Mutations in a nanobody designed against a gammaproteobacterial dihydroorotate dehydrogenase

The nanobody covers a surface that runs from a helical face, across a loop, to neighbouring strands bearing aromatic and acidic side chains. The target is annotated as dihydroorotate dehydrogenase from Gammaproteobacteria, and the sequence may be one domain of it. Every structure and binding effect here is computed rather than measured.

Target sequence: MYHLIYCTCPDQETAERIARQLISDKLAACVNILPGVSSIYEWQGQIEIAQEHLLLIKSQESLYATIETAIKALHPYQLPEIIAVAIERGSAEYLKWIDSCLSTD

Starting nanobody sequence: QVQLVESGGGLVQAGGSLRLSCAASGFTSSIKSMAWFRRAPGKEREFVAAILWDGSAAFYTDSVKGRFTISRDHAKNTVSLQMNSLRPEDTAVYYCAADGLKVRPREPIYYWGQGTRVTVSA

Folding the sequences together gives this model.
Amino acid sequence: MYHLIYCTCPDQETAERIARQLISDKLAACVNILPGVSSIYEWQGQIEIAQEHLLLIKSQESLYATIETAIKALHPYQLPEIIAVAIERGSAEYLKWIDSCLSTD
Amino acid sequence: QVQLVESGGGLVQAGGSLRLSCAASGFTSSIKSMAWFRRAPGKEREFVAAILWDGSAAFYTDSVKGRFTISRDHAKNTVSLQMNSLRPEDTAVYYCAADGLKVRPREPIYYWGQGTRVTVSA
């Protein structure tokens, strides 16, 4: 039901723009922005390192597709990293707060 | 390379309407999304609206929701911003942007137009 959605961004401006849009559209209850992420991957036979910002997006399963669409529209990468994990449990009061943030009524 | 050319800026009275246009040319088949940003004098550039290139979804900053509409003309490789109920605080240079076209996976590139000035008088 509840999701933690993971997305990396190239800089603070991008991370804040995406985070603000998700909050404003009631697609997420909270977005943490963590600087100082080093992403290591292979490209054209070379190991590369990118410095990024990590978004941790607290939301729910039913909103995932809409969140993915929003991130794709706002993200400067051709293939942005967007993955979700289920929140197996959390404090009841905090999870209820998430529900209240995502309610359109 | 992608080239972006904005048009449609001008002077308009508060409450009026204006339609901005952005024509994309060059290697446009790799564009994922396009956006409008604006910069008022002495202020930082701010996000206005974005649209997925296939036209399936559009997103707006709060201050323009309900007043501005971003749309795409697939046949002409253009993106438009219809601006209604304009306010003096909408005065800015409006920039069109397209997402990165580099194949390098974690290098952001926006292509930017030169900007078109919008002035909204009281």
């Amino acid at each position: 039901m509840y999701h933690l959605i993971y997305c990396t961004c190239p800089d603070q401006e991008t991370a804040e723009r995406i985070a603000r849009q998700l909050i404003s559209d009631k697609l997420a209850a909270c977005v943490n922005i963590l600087p100082g992420v080093s992403s290591i991957y292979e490209w054209q036979g070379q190991i590369e390192i990118a410095q990024e910002h990590l978004l941790l997006i607290k939301s729910q399963e039913s909103l995932y597709a809409t969140i993915e669409t929003a991130i794709k529209a706002l993200h400067p990468y051709q293939l942005p990293e967007i993955i979700a994990v289920a929140i197996e449990r959390g404090s009841a009061e905090y999870l209820k707060w998430i529900d209240s943030c995502l309610s359109t009524d | 390379q992608v080239q972006l050319v904005e048009s449609g800026g001008g002077l308009v009275q508060a409450g009026g309407s204006l339609r901005l246009s952005c024509a994309a040319s060059g290697f446009t088949s790799s564009i994922k999304s396009m956006a409008w940003f604006r910069r008022a004098p002495g202020k930082e550039r701010e996000f206005v609206a974005a649209i997925l290139w296939d036209g399936s979804a559009a997103f707006y900053t709060d201050s323009v929701k309900g007043r501005f509409t971003i749309s795409r003309d697939h046949a002409k490789n253009t993106v438009s911003l219809q601006m209604n109920s304009l306010r003096p605080e909408d005065t800015a240079v409006y920039y069109c942007a397209a997402d990165g076209l580099k194949v390098r996976p974690r290098e952001p590139i926006y292509y930017w137009g030169q900007g078109t000035r919008v002035t909204v008088s009281a």

Numbering is sequential along each chain and follows no antibody scheme. In the starting model, the binder's framework and first two binding loops, CDR1 and CDR2, lie mainly against the target helices around Arg17 and Ala73. CDR3 crosses the target loop at Pro76 and reaches the strands at Tyr41, Trp43 and Glu52. All mutations are in the binder. Each mutant is made from and compared with the parent sequence, meaning the best design up to that point, and only an improvement replaces it.

Variant p.Val103Glu, in CDR3, is predicted to be affinity-enhancing. Valine rests against target Trp43, which glutamate only grazes. Binder Phe59 also loses its contact with target Gln21, and binder Gly100 its backbone hydrogen bond to target Pro76. These contacts do not explain the gain. Glu103 is carried forward.

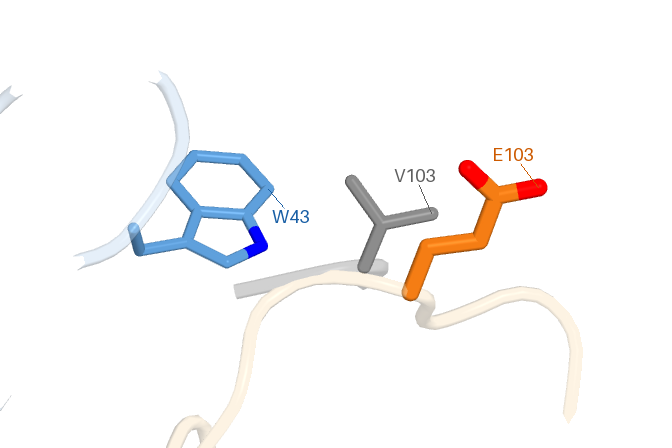
The p.Val103Glu mutation near target Trp43, with the old side chain in gray, the new one in orange and the target in blue. Throughout, dashed lines are the polar contacts of just the one model drawn; the description keeps to bonds found in a majority of the models.

In the mutant combining p.Arg104Val and p.Arg106Tyr, both in CDR3, modelled binding is weaker than in the parent sequence. Val104 still touches target Trp43 but cannot form arginine's salt bridge to Glu48. Tyr106 keeps much of the old packing, yet loses the salt bridges to target Glu52 and Glu81, the hydrogen bond to Thr8 and the contact with Ser39. Removing positive charge from an acidic patch is a plausible cause, though the two mutations cannot be separated here.

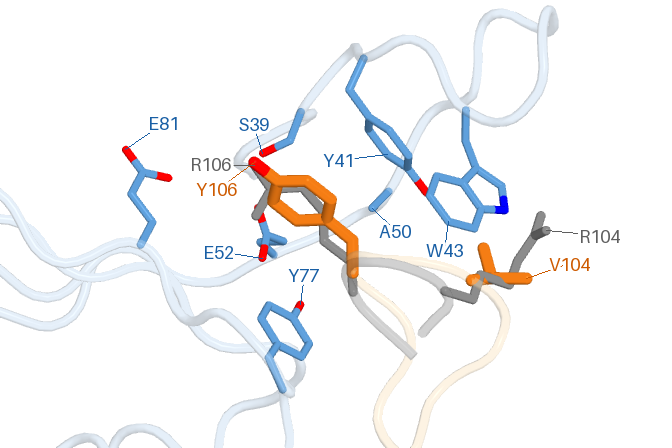
The p.Arg104Val and p.Arg106Tyr mutations among target Tyr41, Trp43, Glu52, Tyr77 and Glu81.

The predictions suggest that the p.Asp99Trp mutant binds the target more strongly than the parent sequence. At this CDR3 position, aspartate touches only target Pro76. Tryptophan spans target Leu74 and Pro76 and hydrogen-bonds to the backbone of His75, while binder Phe59 regains target Gln21. A broad ring probably suits this nonpolar patch better than a short, charged side chain. Trp99 joins Glu103 in the parent sequence.

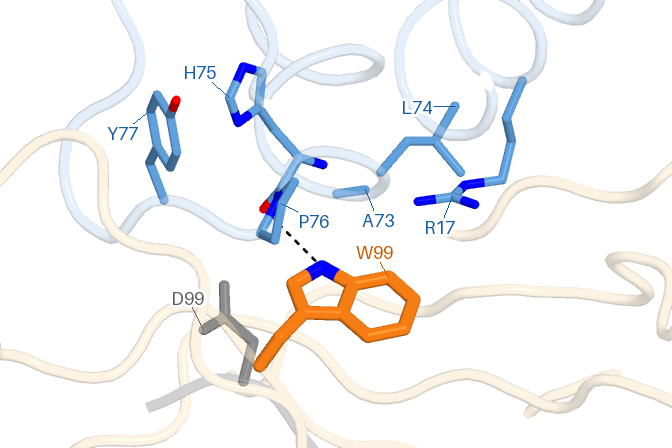
The p.Asp99Trp mutation beside target Leu74, His75 and Pro76.

With p.Ser33Asn in CDR1 and p.Pro108Val in CDR3, the computed association with the target deteriorates. Asn33 keeps serine's hydrogen bond to the backbone of target Ala73 but no longer nestles against that residue. Val108, like proline, meets target Pro10, Pro76 and Tyr77. Elsewhere, binder Arg45 gains a salt bridge to target Glu13, and binder Phe59 leaves target Gln21. A looser fit on the helices may contribute, but either mutation could be responsible.

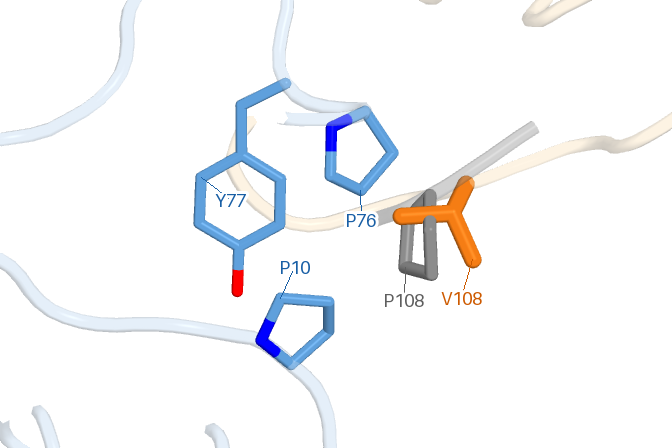
The p.Pro108Val mutation with target Pro10, Pro76 and Tyr77.

The CDR3 pair p.Gly100Glu and p.Leu101Val is predicted to be strongly affinity-lowering. In the current parent's model, Gly100 again shares a backbone hydrogen bond with target Pro76, whereas Glu100 makes no lasting contact. Val101 sits more firmly against target Gln78 than leucine does, but binder Ser33 loses its packing with target Ala73, and binder Pro105 its backbone hydrogen bond to target Tyr41. Glycine may allow a loop shape that glutamate disfavors, although neither mutation is tested alone.

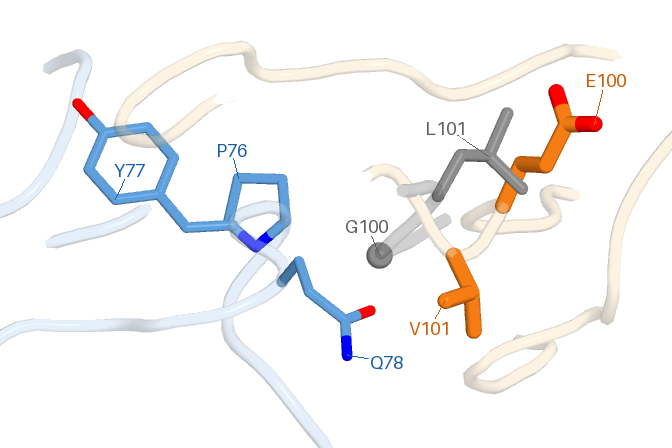
The p.Gly100Glu and p.Leu101Val mutations alongside target Pro76, Tyr77 and Gln78.

In the p.Ile109Lys mutant, binding is computed to be about as strong as in the parent sequence. Isoleucine and lysine both merely brush target Pro76, which may be why this CDR3 position accepts such different chemistry. The parent sequence stays as it is.

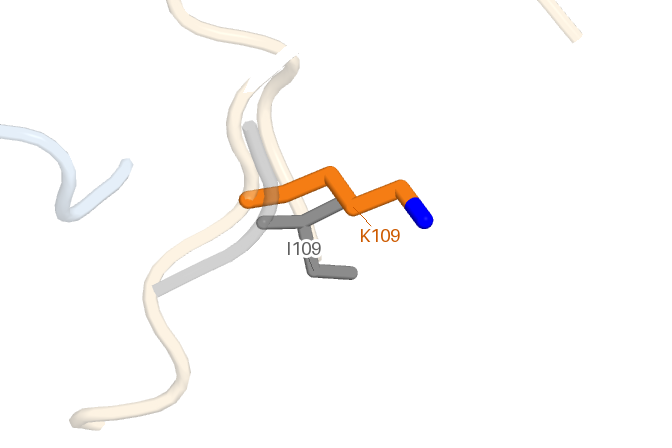
The p.Ile109Lys mutation, with no target residue close enough to be drawn.

It seems from the modelling that the mutant carrying p.Arg104Gln and p.Pro108Trp binds less strongly than the parent sequence. Gln104 stays on target Trp43 and trades the salt bridge for hydrogen bonds to target Tyr41 and Glu48. Trp108 has the same target partners as proline. Between them, however, binder Pro105 loses its hold on target Tyr41, and binder Arg106 its contact with target Ser39. Lost charge, added bulk or both may unsettle this stretch of CDR3.

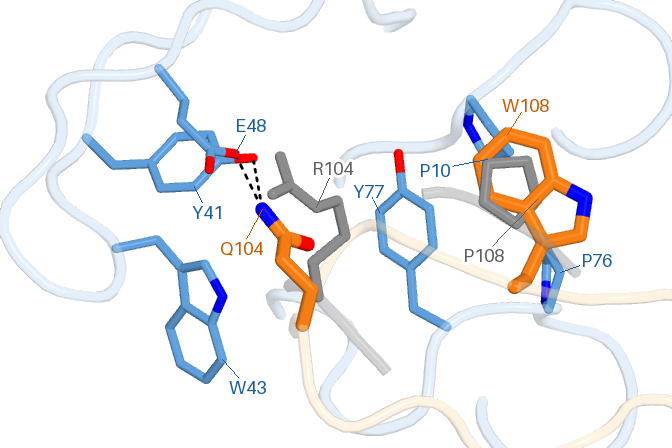
The p.Arg104Gln and p.Pro108Trp mutations with target Pro10, Tyr41, Trp43, Glu48, Pro76 and Tyr77.

With p.Pro105Leu and p.Pro108Asp, the predicted association deteriorates sharply. Leu105 adds target Leu79 to proline's contacts with Tyr41 and Trp43, but drops the backbone hydrogen bond to Tyr41. Asp108 keeps its predecessor's contacts while placing a negative charge near target Asp11. Binder Lys32 and Arg106 lose some packing, and new polar contacts from binder Arg45 and Glu103 do not compensate. Charge repulsion and the removal of two loop-stiffening prolines are both plausible causes.

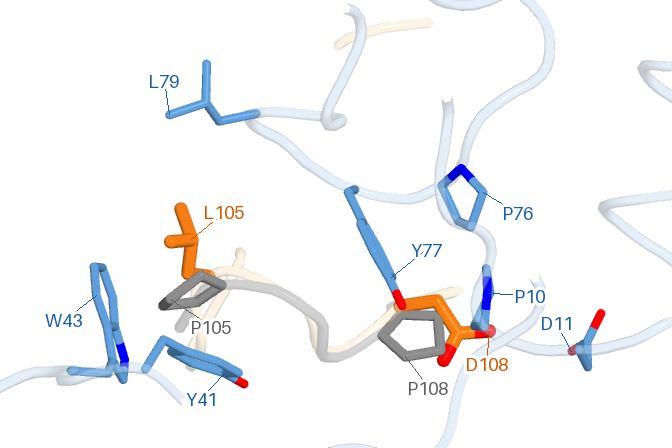
The p.Pro105Leu and p.Pro108Asp mutations near target Asp11, Tyr41, Trp43, Tyr77 and Leu79.

Variant p.Leu52Arg, in CDR2, is computed to be affinity-lowering. Leucine lies against target Lys72 and Ala73, while arginine keeps only Ala73. Binder Lys32 and Ser33 also lose packing, although binder Tyr110 gains a hydrogen bond to target Asp11. A compact nonpolar side chain probably fits beside the target's lysine better than another long, positive one.

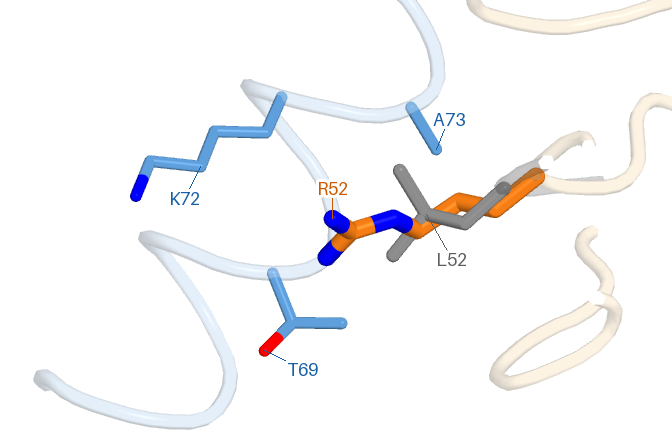
The p.Leu52Arg mutation facing target Thr69, Lys72 and Ala73.

In the p.Arg104Phe mutant, binding is expected to be weaker than in the parent sequence. The salt bridge to target Glu48 disappears, and phenylalanine scarcely reaches target Trp43, against which arginine packs. Neighbouring binder Pro105 also loses its hydrogen bond and packing with target Tyr41. Arginine's flexible stem and charged tip appear to serve this mixed site better than a ring.

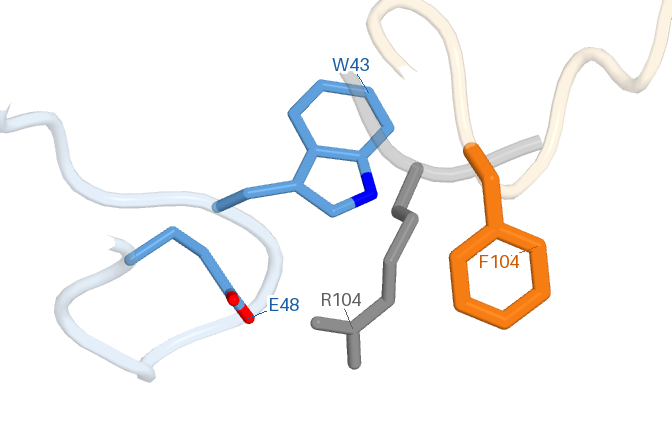
The p.Arg104Phe mutation with target Trp43 and Glu48.

The models suggest that the p.Phe59Trp mutant binds less strongly than the parent sequence. At this CDR2 position, both rings cover target Gln21, Thr69, Ala70 and Ala73. Binder Trp99 gains a hydrogen bond to the backbone of target Ala73, but binder Leu52 loses target Lys72 and binder Lys32 loses target Gln78. The larger ring finds no new partner and may displace its neighbours.

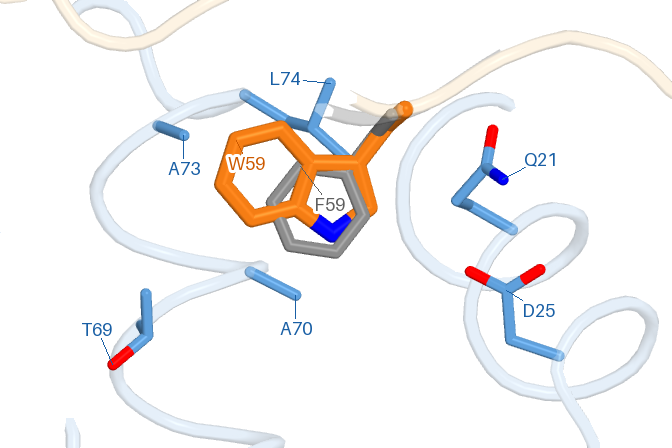
The p.Phe59Trp mutation over target Gln21, Thr69, Ala70 and Ala73.

With p.Trp99Gly, the modelled association becomes far weaker. Glycine keeps neither the packing against target Leu74 and Pro76 nor the hydrogen bond to His75, and a new hydrogen bond from binder Tyr110 to target Arg17 does not make up the loss. This supports the inference that the patch needs a large side chain to cover it.

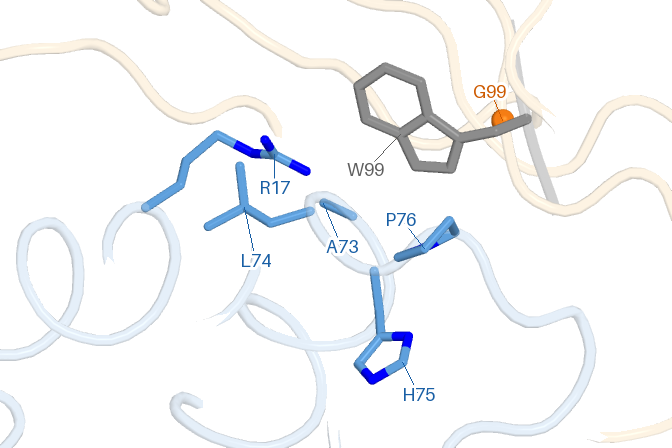
The p.Trp99Gly mutation beside target Arg17, Leu74, His75 and Pro76.

Variant p.Arg106Val is predicted to lower affinity. Valine still meets target Tyr41, Ala50, Glu52 and Tyr77, and its backbone adds a hydrogen bond to Tyr77. It cannot reproduce arginine's salt bridges to target Glu52 and Glu81 or its contacts with Thr8 and Ser39. That loss seems to outweigh the contacts gained elsewhere by binder Arg45 and Trp99.

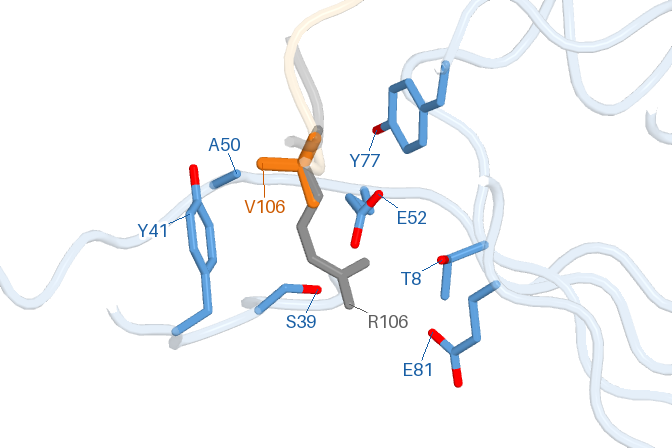
The p.Arg106Val mutation among target Thr8, Tyr41, Glu52, Tyr77 and Glu81.

In the p.Pro108Leu mutant, computed binding is weaker than in the parent sequence. Leucine keeps target Pro10 and Pro76 but loses Tyr77, and binder Arg106 parts from target Ser39. Because the larger side chain engages less of the target, space here may be limited.

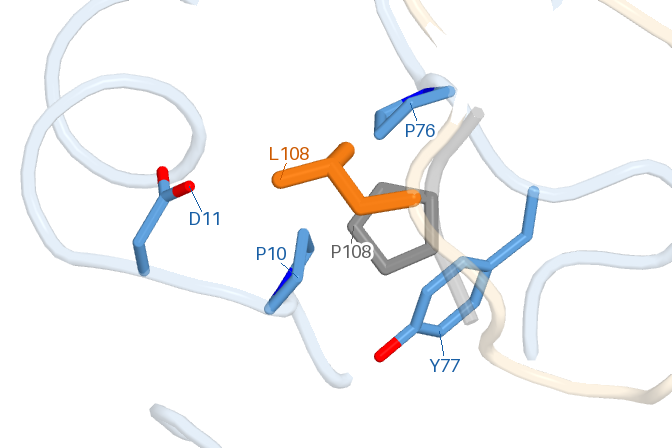
The p.Pro108Leu mutation near target Pro10, Asp11, Pro76 and Tyr77.

By prediction, the mutant with p.Ser33Asn alone binds less strongly than the parent sequence. Serine both touches target Ala73 and hydrogen-bonds to its backbone. Asparagine bonds to the backbone of target Lys72 instead, while binder Lys32 loses its own bond there and its contact with target Gln78. The longer side chain seems to fit poorly so close to the helix, and could account for the earlier decline when paired with p.Pro108Val.

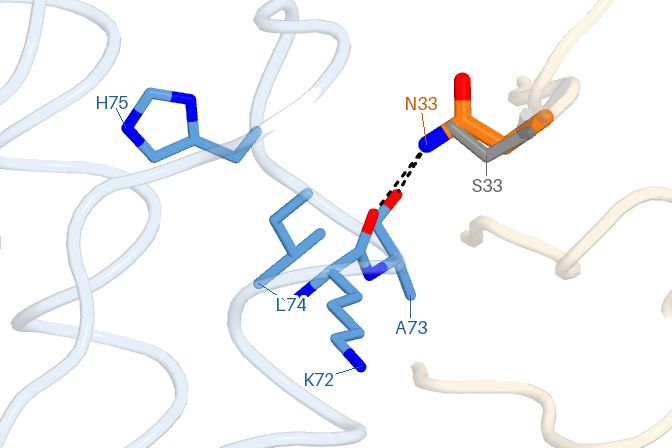
The p.Ser33Asn mutation alongside target Lys72, Ala73, Leu74 and His75.

With p.Arg106Ser, the association is expected to deteriorate. Serine touches target Tyr41 and Tyr77 and hydrogen-bonds to Glu52, but the salt bridges and the bond to target Thr8 are gone. Aromatic, nonpolar and small polar replacements all appear in poorer designs, suggesting that this site rewards arginine's combination of reach and charge.

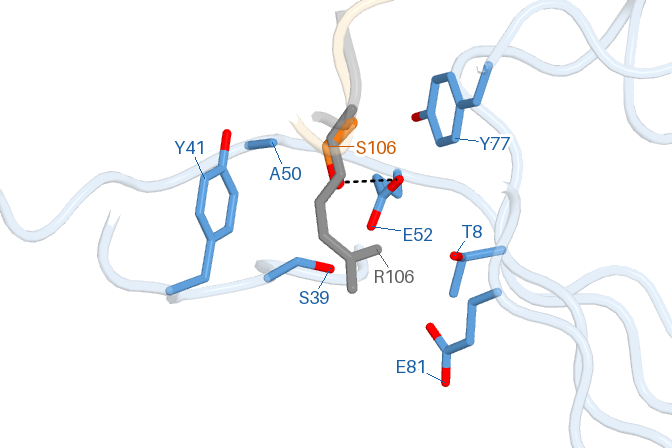
The p.Arg106Ser mutation with target Thr8, Tyr41, Glu52, Tyr77 and Glu81.

The combination of p.Trp99Phe and p.Leu101Gly is modelled as roughly affinity-preserving. Phe99 lacks tryptophan's hydrogen bond but lies against target Leu74, His75 and Pro76. Gly101 forms a backbone hydrogen bond to target Gln78, which leucine hardly touches, and the backbone of binder Ile109 gains one to target Pro76. Aromatic packing may be the main need at position 99, though the new bonds could be masking a cost. Neither mutation is carried forward.

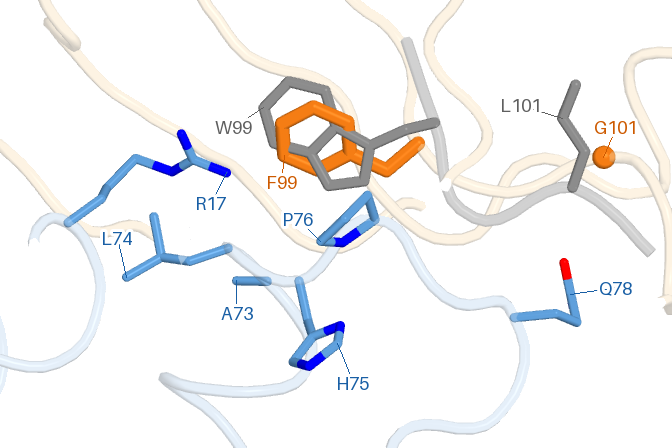
The p.Trp99Phe and p.Leu101Gly mutations beside target Leu74, His75, Pro76 and Gln78.

In the mutant combining p.Pro108Ala and p.Ile109Lys, predicted binding is stronger than in the parent sequence. Ala108 retains proline's contacts with target Pro10, Pro76 and Tyr77, while Lys109 lacks even isoleucine's faint contact with Pro76. Binder Ser33 gains a hydrogen bond to the backbone of target Lys72. Since p.Ile109Lys alone changes little, alanine is the likelier source of the gain, by itself or together with lysine. Its small size may let the loop settle, though the local contacts do not establish this. Both mutations are kept.

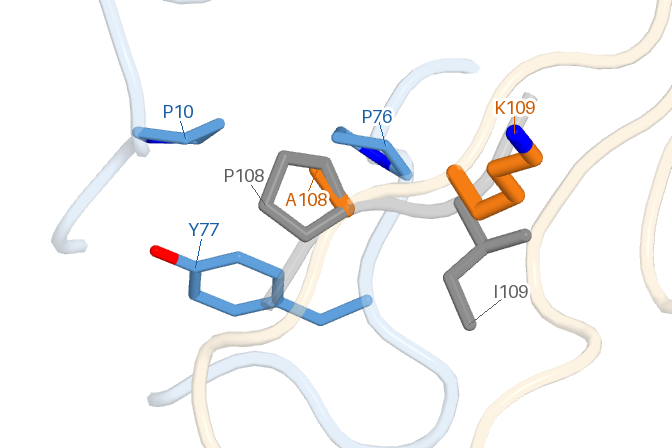
The p.Pro108Ala and p.Ile109Lys mutations with target Pro10, Pro76 and Tyr77.

The best design overall carries p.Asp99Trp, p.Val103Glu, p.Pro108Ala and p.Ile109Lys, all in CDR3. It is predicted to bind far better than the starting nanobody, and its interface is modelled with confidence.

Final nanobody sequence: QVQLVESGGGLVQAGGSLRLSCAASGFTSSIKSMAWFRRAPGKEREFVAAILWDGSAAFYTDSVKGRFTISRDHAKNTVSLQMNSLRPEDTAVYYCAAWGLKERPREAKYYWGQGTRVTVSA

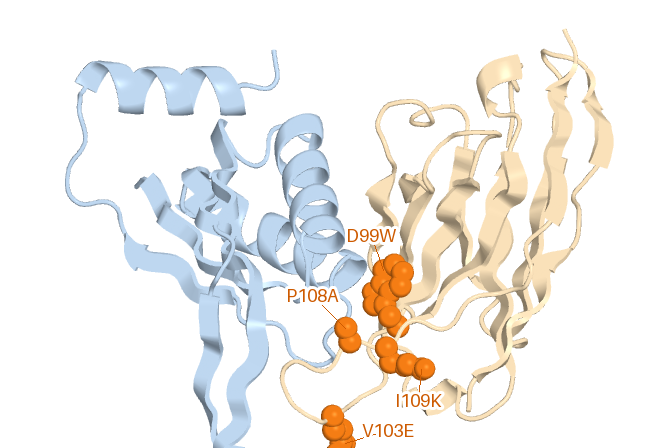
The whole final complex, with the target in pale blue, the binder in pale orange and the side chains that differ from the start as orange spheres.

Against this target, the predictions favor a CDR3 that combines aromatic packing with well-placed positive charge. Binder position 99 does best with a large ring over target Leu74 and Pro76, either tryptophan or possibly phenylalanine. Arginine is favored at 104, where it spans target Trp43 and Glu48, and at 106, where it reaches target Glu52 and Glu81. Position 108 prefers a compact side chain, with alanine in the best design. Glutamate is favored over valine at 103 for no evident structural reason, and 109 accepts isoleucine or lysine. Binder Gly100 and Pro105 make backbone hydrogen bonds and look worth keeping, although that evidence comes only from double mutants.

On the helical face, the predictions favor the binder's original small Ser33, nonpolar Leu52 and aromatic Phe59. Binder Lys32 and framework residues Phe37, Arg45, Phe47, Tyr60 and Lys65 add contacts whose value is untested. The changes to avoid are stripping the ring from 99, removing either CDR3 arginine, adding bulk at 33, 59 or 108, and placing like charges beside target Lys72 or, less certainly, target Asp11.